The target is a zinc- or iron-chelating domain-containing protein from Eubacteriales.

Target sequence: MLKPSEVKKAAKAIEADNIRFRSFLKIHADEEELDKQFLALHNELFAYYDCRKCRNCCKMYKGTFQEDELEKAAGYMNITTDQFKDIFLEFDEREYSYETRHRPCDFLDEDGECKLGDMKPESCKTYPYTNQPERLWSLYSMLNVVEVCPVAFEIFERLKEIYRFKSRQRY

Starting minibinder sequence: MTAEEKYMEEFEEKKEKFLKAEDKKEKLDEFYDEMVNFIARFKRETGNKREVEEILNLNDELFHELAEELGIEL

Backbone model:
């Protein structure tokens, strides 16, 4: 498993291989089988991984809230939804969603915990999406996720072994 | 120029070299690798996720069509 600080450089070093592997999977992988393979690797690798010691995702992305997620988050902070939006969020007109203002995320604490606890948005709960269905239709996102998440990087490398994909680059 | 236009300019230039080759199977792999490297550089230089996805999908379509026309398996 790569250290959090190593992931971006490693992913960039093998970026062409990952682009080729995405296209390879689109041609050769079965949709249901790929979902099972991602899920099995996700469960294996996250079982003993402490995300609190990494939080690359919270450091590199802005948290994204849908409209129907704002009330729960605001309530957890003991403020109104309007106050929550005004203090912490900006509206993204292109995505029709609300984003946190800064990188690292304003809700990331010093212990690697989220200040919103279980009221954080669904997108933060499901990142890096490797246990979600329809992986075959989301492979482009993996090209970006493997630059950030050490576990997702390892999952993608393990899939290359399962499919006997011939790597041409090294990290 | 748009991302698509930049991609197509590179693709057509490389395609001309490819079409002159006698060993189409080996040279198609080389052509494909050259275009993958172009996309990797474009992604690194621009960071524009939407444009990168567009040219990746275009790259998939063009090489699928080319391989079918030539009876070559990618």
């Amino acid at each position: 498993m790569l250290k959090p600080s190593e992931v971006k450089k490693a992913a960039k070093a093998i970026e062409a291989d990952n682009i080729r592997f995405r296209s390879f999977l689109k041609i050769h992988a079965d949709e249901e089988e790929l979902d099972k393979q991602f899920l099995a690797l996700h469960n294996e690798l996250f079982a003993y991984y402490d995300c609190r010691k990494c939080r690359n995702c919270c450091k590199m992305y802005k948290g994204t809230f849908q409209e129907d997620e704002l009330e729960k988050a605001a309530g957890y902070m003991n403020i109104t939804t309007d106050q929550f939006k005004d203090i912490f969020l900006e509206f993204d007109e292109r995505e029709y969603s609300y984003e946190t203002r800064h990188r690292p995320c304003d809700f990331l604490d010093e212990d690697g915990e989220c200040k919103l606890g279980d009221m954080k948005p669904e997108s933060c709960k499901t990142y890096p999406y490797t246990n979600q269905p329809e992986r075959l239709w989301s492979l482009y996102s993996m090209l970006n996720v493997v630059e950030v998440c050490p576990v997702a990087f390892e999952i993608f490398e393990r899939l290359k072994e399962i499919y006997r994909f011939k790597s041409r680059q090294r990290y | 120029m748009t991302a698509e236009e930049k991609y197509m300019e590179e693709f057509e230039e490389k395609k001309e070299k490819f079409l002159k080759a006698e060993d189409k199977k080996e040279k198609l792999d080389e052509f494909y690798d050259e275009m993958v490297n172009f996309i990797a550089r474009f992604k690194r230089e621009t960071g524009n996720k939407r444009e990168v996805e567009e040219i990746l999908n275009l790259n998939d379509e063009l090489f699928h069509e080319l391989a079918e026309e030539l009876g070559i398996e990618l």

No experimental data stand behind these structures and binding outcomes; all are computed predictions.

Round 1 introduces p.Leu56Gln into helix 3 of the binder, where Leu56 rests against target Arg22 and Tyr140. Predicted binding under this mutation is severely impaired relative to the starting design, which remains the baseline. The variant has no reliably modelled position on the target, so the contacts of Gln56 are unknown. A polar amide is probably a poor replacement for a hydrocarbon side chain beside the tyrosine ring.

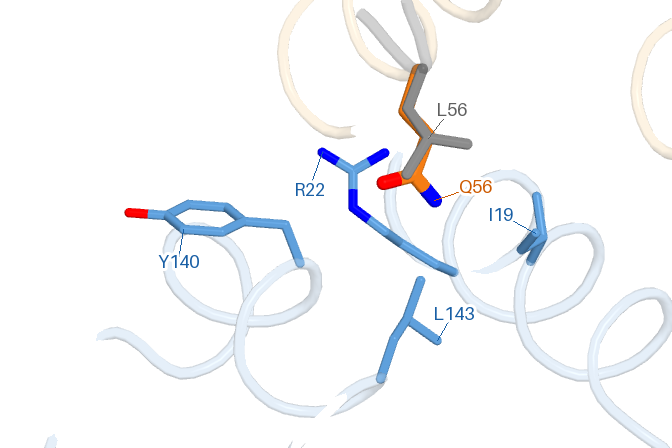
Binder mutation p.Leu56Gln, with the old side chain in gray, the new one in orange, and target Ile19, Arg22, Tyr140 and Leu143 in blue. Throughout, dashed lines are the polar contacts of just the one model drawn; the discussion ignores those that don't recur across predictions.

Round 2 tests p.Asp33Ser + p.Val36Tyr in helix 2. Binder Asp33 forms salt bridges with target Arg20 and Arg168, while binder Val36 lies against target Ala16, Ile19 and Arg20. Benchmarked against the baseline, the variant ranks lower for predicted binding and is dropped. The serine merely touches target Arg168, and the tyrosine meets target Ile19 and Arg20 and hydrogen-bonds to Ser23. Binder Ile39 and Ala40 gain packing, but binder Asn57 loses its hydrogen bond to target Arg22. The lost charge pairing may outweigh the gains, although the mutations cannot be separated.

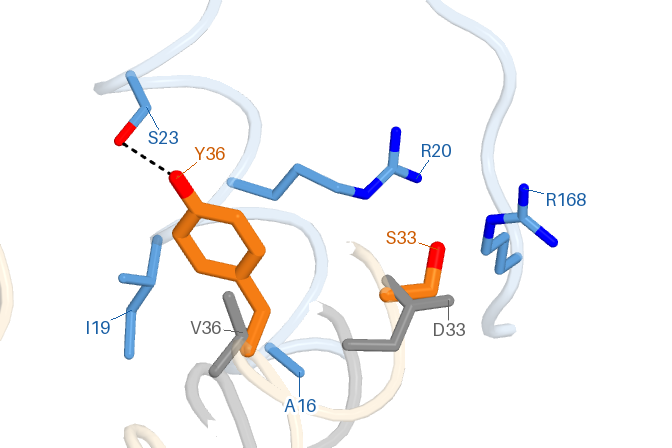
Binder mutations p.Asp33Ser + p.Val36Tyr beside target Ala16, Ile19, Arg20, Ser23 and Arg168.

Round 3 applies p.Tyr32Asn + p.Glu53Trp to binder residues that lean on target Arg20 and Tyr140, respectively. Carrying both, the binder is predicted to bind far worse than the baseline. No dependable complex emerges. Either the loss of an aromatic face against the arginine or the added bulk beside the tyrosine could be responsible.

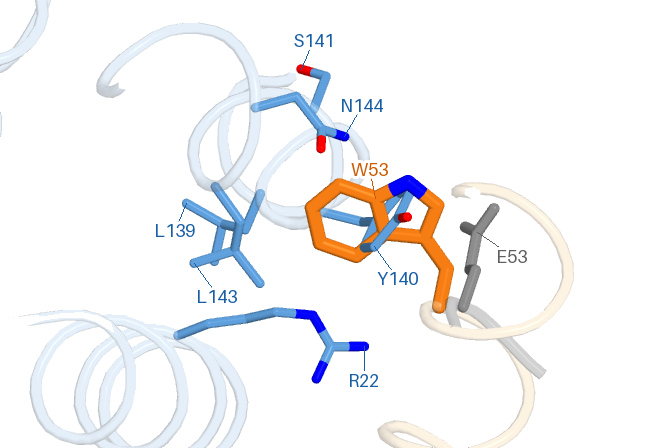
Binder mutation p.Glu53Trp, overlaid on the baseline pose, near target Arg22, Tyr140, Leu143 and Asn144.

Round 4 makes p.Leu56Trp, again replacing the leucine that contacts target Arg22 and Tyr140. The variant's affinity is expected to sink far below the baseline, and leucine stays. Its binding geometry is unresolved. Tryptophan is largely hydrophobic, so the result suggests that size and shape also matter here, with a rigid indole being difficult to accommodate.

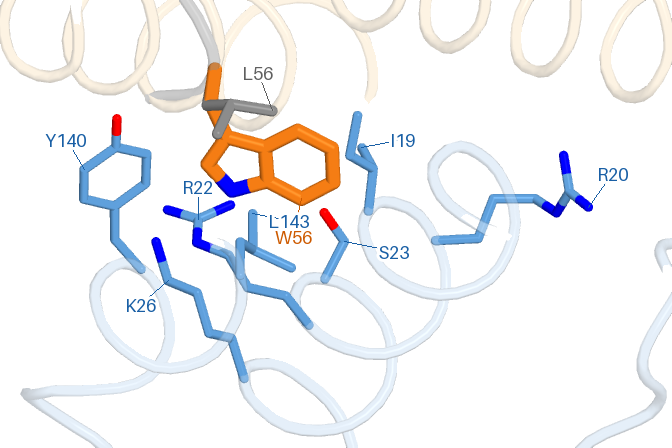
Binder mutation p.Leu56Trp, overlaid on the baseline pose, among target Ile19, Arg22, Ser23, Tyr140 and Leu143.

Round 5 combines p.Val36Ile + p.Lys43Tyr. The valine covers target Ala16, Ile19 and Arg20, and the lysine, further along helix 2, pairs with target Glu15 and Glu147. Modelled binding under these mutations is greatly impaired, and the baseline stands. The isoleucine keeps target Ile19 and Arg20, while the tyrosine spreads over target Glu15, Ile19, Tyr140 and Leu143 and hydrogen-bonds to Asn144. Some packing is added elsewhere, though binder Val52 leaves target Tyr140. A plausible reading is that broader contact cannot replace a positive charge between the target's carboxylates.

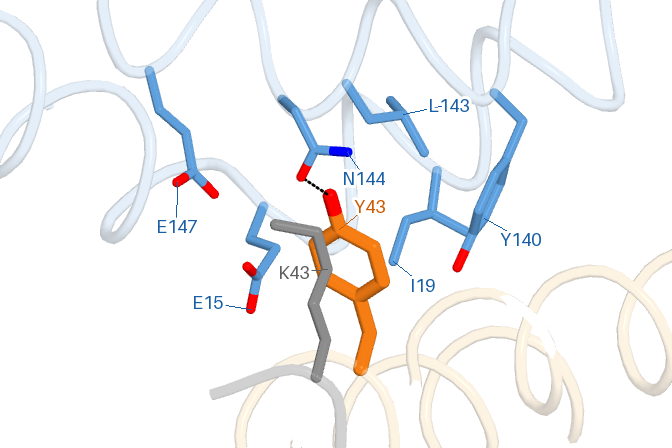
Binder mutation p.Lys43Tyr with target Glu15, Ile19, Tyr140, Leu143, Asn144 and Glu147.

Round 6 places p.Ala40Arg in helix 2, where the alanine only grazes target Glu15 and Ile19. Against the baseline, the variant ranks far lower for computed binding and is discarded. It cannot be placed on the target with any certainty. Arginine could in principle pair with the glutamate, but this position may have room for only a small side chain.

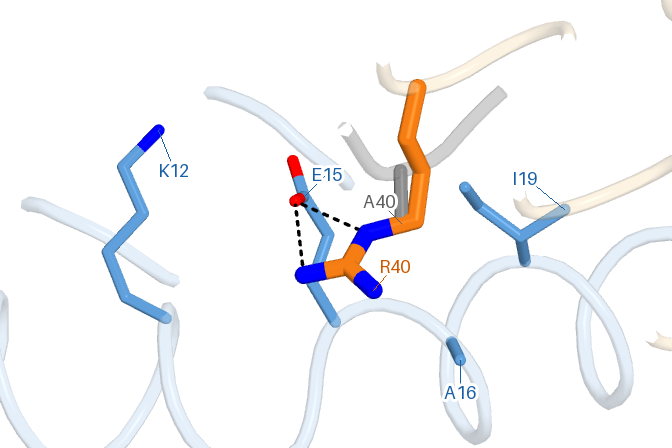
Binder mutation p.Ala40Arg facing target Lys12, Glu15, Ala16 and Ile19.

Round 7 examines p.Leu56Trp + p.Asp60Tyr in helix 3. The leucine sits against target Arg22 and Tyr140, and the aspartate forms salt bridges with target Arg22 and Lys26 and a hydrogen bond with Ser23. With this pair, the binder is predicted to bind much worse than the baseline. No trustworthy arrangement is obtained. Because p.Leu56Trp is already damaging alone, the result says little about the tyrosine except that it offers no rescue.

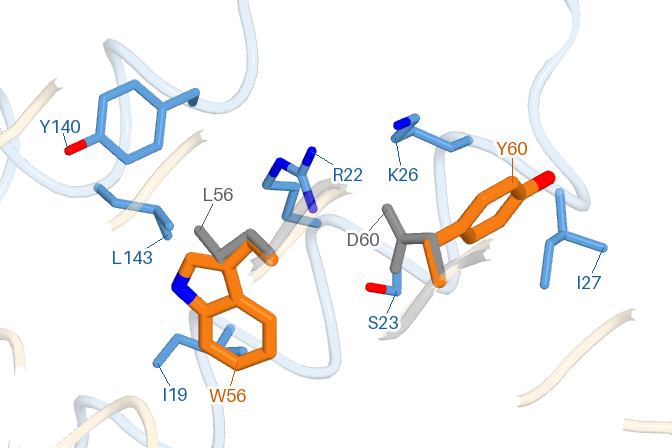
Binder mutations p.Leu56Trp + p.Asp60Tyr, overlaid on the baseline pose, near target Ile19, Arg22, Ser23, Lys26 and Tyr140.

Round 8 introduces p.Glu53Met + p.Asp60Glu. Binder Glu53 touches target Tyr140, and binder Asp60 engages target Arg22, Ser23 and Lys26. The variant's predicted affinity falls far below the baseline, so neither mutation is kept. The complex is too uncertain for contacts to explain this. Methionine removes a negative charge near target Arg22, while glutamate keeps the charge at binder position 60 but extends its reach; either might upset the polar network.

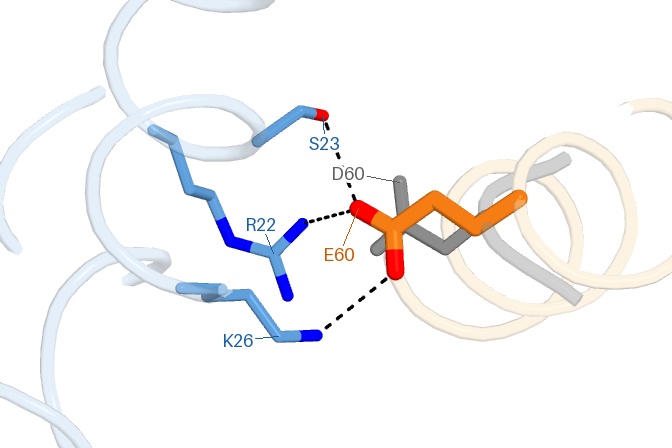
Binder mutation p.Asp60Glu beside target Arg22, Ser23 and Lys26.

Round 9 tests p.Asp33Tyr + p.Lys43Met, replacing the binder's ionic partner for target Arg20 and Arg168 and that for target Glu15 and Glu147. Predicted binding under these mutations is impaired, leaving the baseline unchanged. The tyrosine lies against target Ala16, Arg20 and Arg168, and the methionine against target Ile19. The salt bridge to target Arg22 shifts from binder Asp60 to Glu53. Both mutations trade complementary charge for packing, which probably suits these charged patches less well.

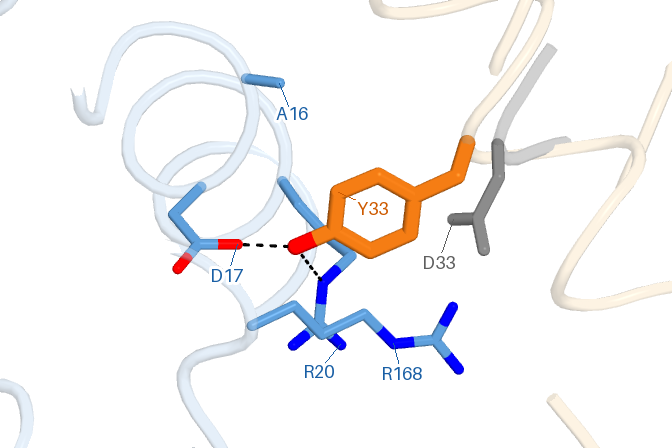
Binder mutation p.Asp33Tyr with target Ala16, Asp17, Arg20 and Arg168.

Round 10 combines p.Val36Ile + p.Leu56Met. The valine contacts target Ala16, Ile19 and Arg20, and the leucine target Arg22 and Tyr140. Benchmarked against the baseline, the variant ranks higher for predicted binding and becomes the new baseline. The isoleucine retains the valine's partners, while the methionine keeps the leucine's and also reaches target Ile19 and Leu143. A flexible, unbranched, nonpolar chain may fit a hydrophobic patch that tolerates neither glutamine's polarity nor tryptophan's bulk. Neither mutation is tested alone, so the gain belongs to the pair.

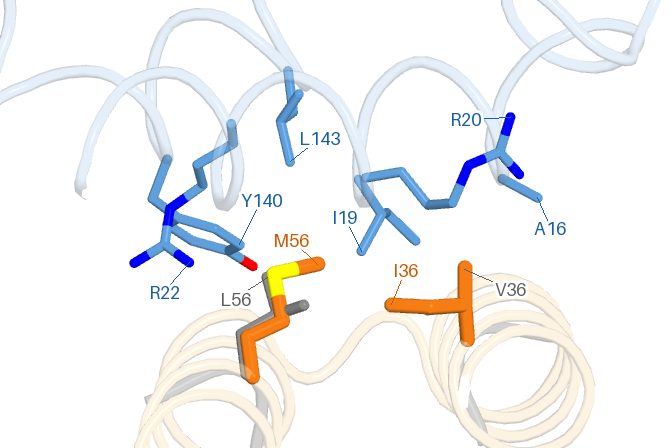
Binder mutations p.Val36Ile + p.Leu56Met with target Ala16, Ile19, Arg20, Arg22, Tyr140 and Leu143.

Round 11 applies p.Asp29Glu + p.Ile36Thr in helix 2. The aspartate forms a salt bridge with target Arg168, and the isoleucine covers target Ala16, Ile19 and Arg20. Carrying these mutations, the binder is expected to bind worse than the baseline, and both are set aside. The glutamate finds no stable partner, whereas the threonine keeps the same neighbors. The missing salt bridge, a hydroxyl on a largely nonpolar surface, or both may account for the decline.

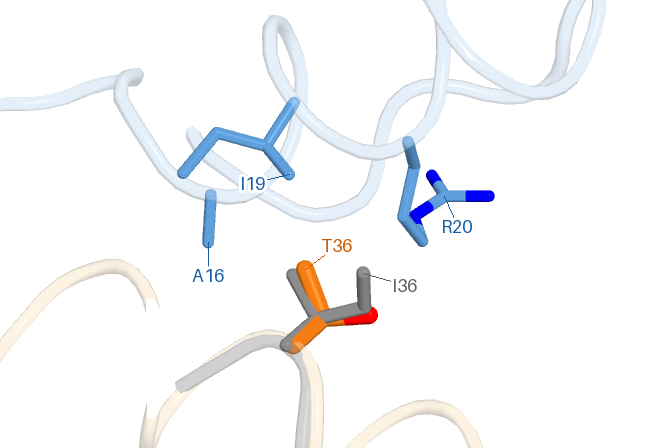
Binder mutation p.Ile36Thr against target Ala16, Ile19 and Arg20.

Round 12 makes p.Arg44Gln in helix 2, where the arginine forms a salt bridge with target Glu15. The variant's computed affinity rises above the baseline, and the mutation is carried forward. The glutamine packs against target Glu15 and hydrogen-bonds both to it and to the backbone of target Lys12. Binder Lys43 also gains a hydrogen bond to target Asn144. A shorter, neutral amide may fit more closely while placing less positive charge near these lysines.

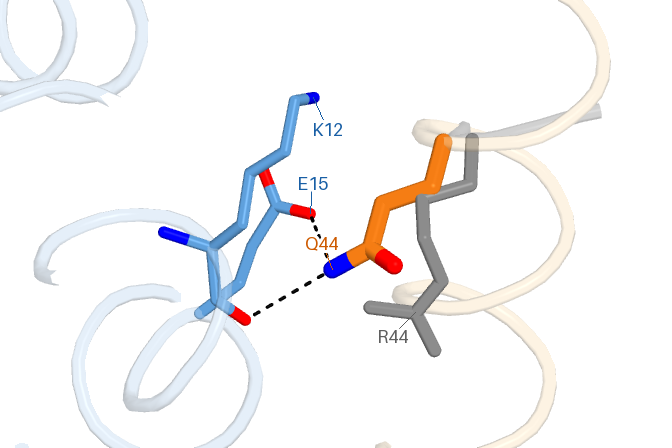
Binder mutation p.Arg44Gln beside target Lys12 and Glu15.

Round 13 introduces p.Lys43Leu. In the baseline, this lysine bridges target Glu15 and Glu147 and hydrogen-bonds to target Asn144. Modelled binding under the mutation is severely impaired, so lysine stays. Leucine retains only packing against target Glu15. Elsewhere, binder Tyr32 and Lys49 gain hydrogen bonds, but binder Asp29, Tyr32 and Val52 lose contacts with target Arg168, Arg20 and Tyr140, respectively. This single mutation supports the inference that the acidic patch needs a cation, consistent with the tyrosine and methionine variants.

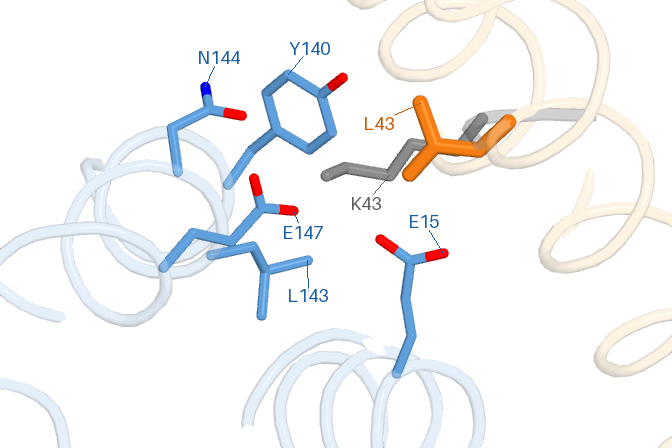
Binder mutation p.Lys43Leu among target Glu15, Tyr140, Leu143, Asn144 and Glu147.

Round 14 examines p.Gln44Glu + p.Glu53Leu. Binder Gln44 hydrogen-bonds to target Glu15 and the Lys12 backbone, and binder Glu53 rests on target Tyr140. Compared with the baseline, the variant ranks lower for predicted binding and is not retained. The new glutamate pairs with target Lys12 but lies close to the like-charged target Glu15, while the leucine still touches target Tyr140. Binder Lys43 loses its bond to target Asn144 and now sits near target Lys12. Repulsion may outweigh the new salt bridge, though the leucine could also contribute.

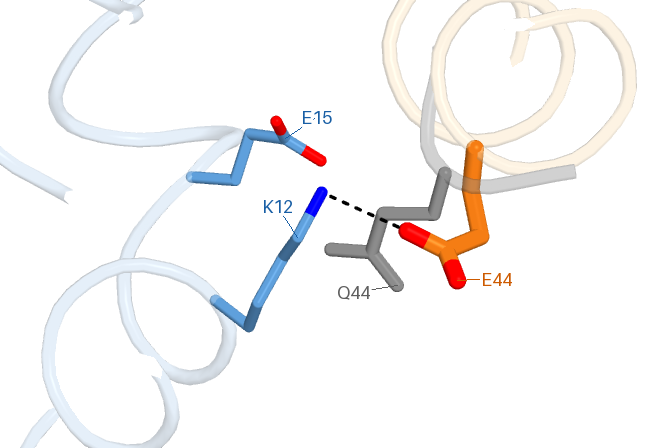
Binder mutation p.Gln44Glu with target Lys12 and Glu15.

Round 15 tests p.Asp29Asn + p.Glu53Arg, changing the aspartate paired with target Arg168 and the glutamate lying against target Tyr140. With both, the binder is predicted to bind far worse than the baseline. No credible docked structure is available to show why. The mutations make the binder more positive near target Arg168 and Arg22, which is plausibly unfavorable.

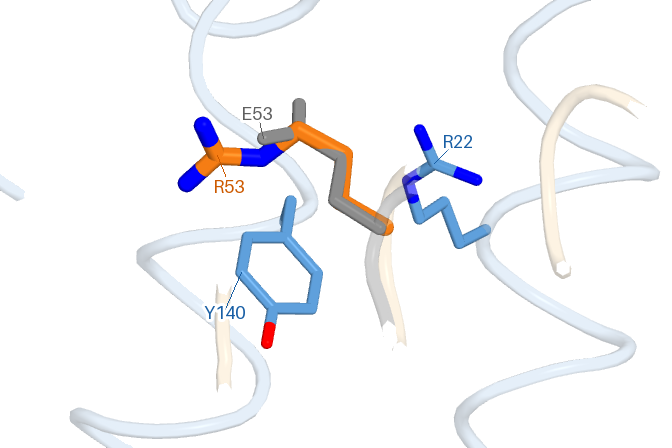
Binder mutation p.Glu53Arg, overlaid on the baseline pose, near target Arg22 and Tyr140.

Round 16 combines p.Asn37Gln + p.Lys49Asp. The asparagine, in helix 2, only brushes target Ala16 and Gln169. The lysine, in helix 3, lies against target Tyr140 and hydrogen-bonds to it through the binder backbone. The variant's affinity is predicted to rise above the baseline, and both mutations are adopted. The glutamine remains peripheral, whereas the aspartate hydrogen-bonds to target Tyr140 and Asn144 and still packs against the tyrosine. Binder Lys43 now touches that tyrosine too. A short hydrogen-bond acceptor may suit this polar edge, although its effect is not isolated.

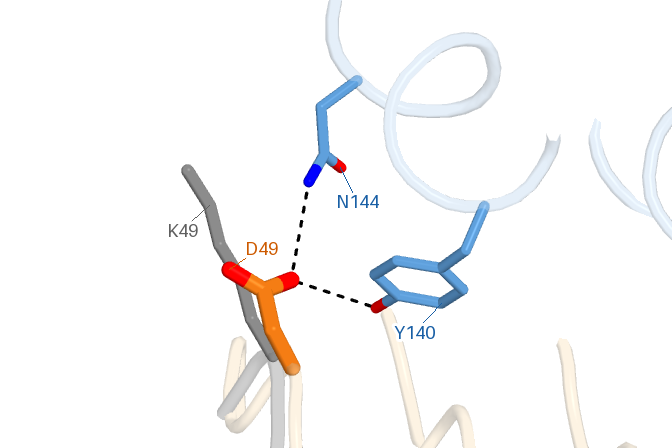
Binder mutation p.Lys49Asp beside target Tyr140 and Asn144.

The best design overall carries p.Val36Ile + p.Asn37Gln + p.Arg44Gln + p.Lys49Asp + p.Leu56Met. It ranks far above the starting design for predicted binding, and its interface is modelled with confidence.

Final sequence: MTAEEKYMEEFEEKKEKFLKAEDKKEKLDEFYDEMIQFIARFKQETGNDREVEEIMNLNDELFHELAEELGIEL

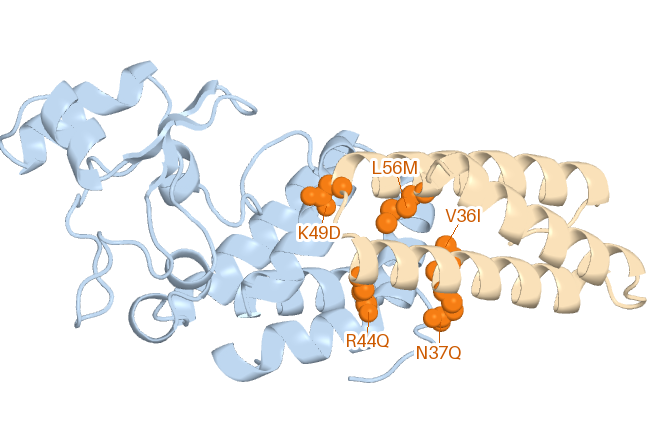
The whole final complex, with the target in pale blue, the binder in pale orange, and side chains that differ from the start as orange spheres.

The predictions favor a binder with a closely fitted nonpolar center surrounded by complementary polar groups. At the center, they favor binder Ile36 against target Ala16 and Ile19 together with binder Met56 across target Ile19, Arg22, Tyr140 and Leu143, with a small alanine kept at position 40. Binder Tyr32 and Val52 add packing against target Arg20 and Tyr140, respectively.

Around this center, the favored design holds a positive Lys43 between target Glu15 and Glu147, a neutral amide at position 44 for target Lys12 and Glu15, and an aspartate at position 49 for target Tyr140 and Asn144. Acidic groups meet the target's basic residues: binder Asp29 and Asp33 pair with target Arg168, binder Glu53 with target Arg22, and binder Asp60 with target Lys26.

The clearest things to avoid are a polar amide or bulky ring at binder position 56, arginine at 40, and loss of the positive charge at 43. On the less direct evidence of paired mutations, the predictions also favor keeping the acids at 29, 33, 53 and 60 unchanged, keeping hydroxyl-bearing side chains out of 36, and avoiding a negative charge at 44.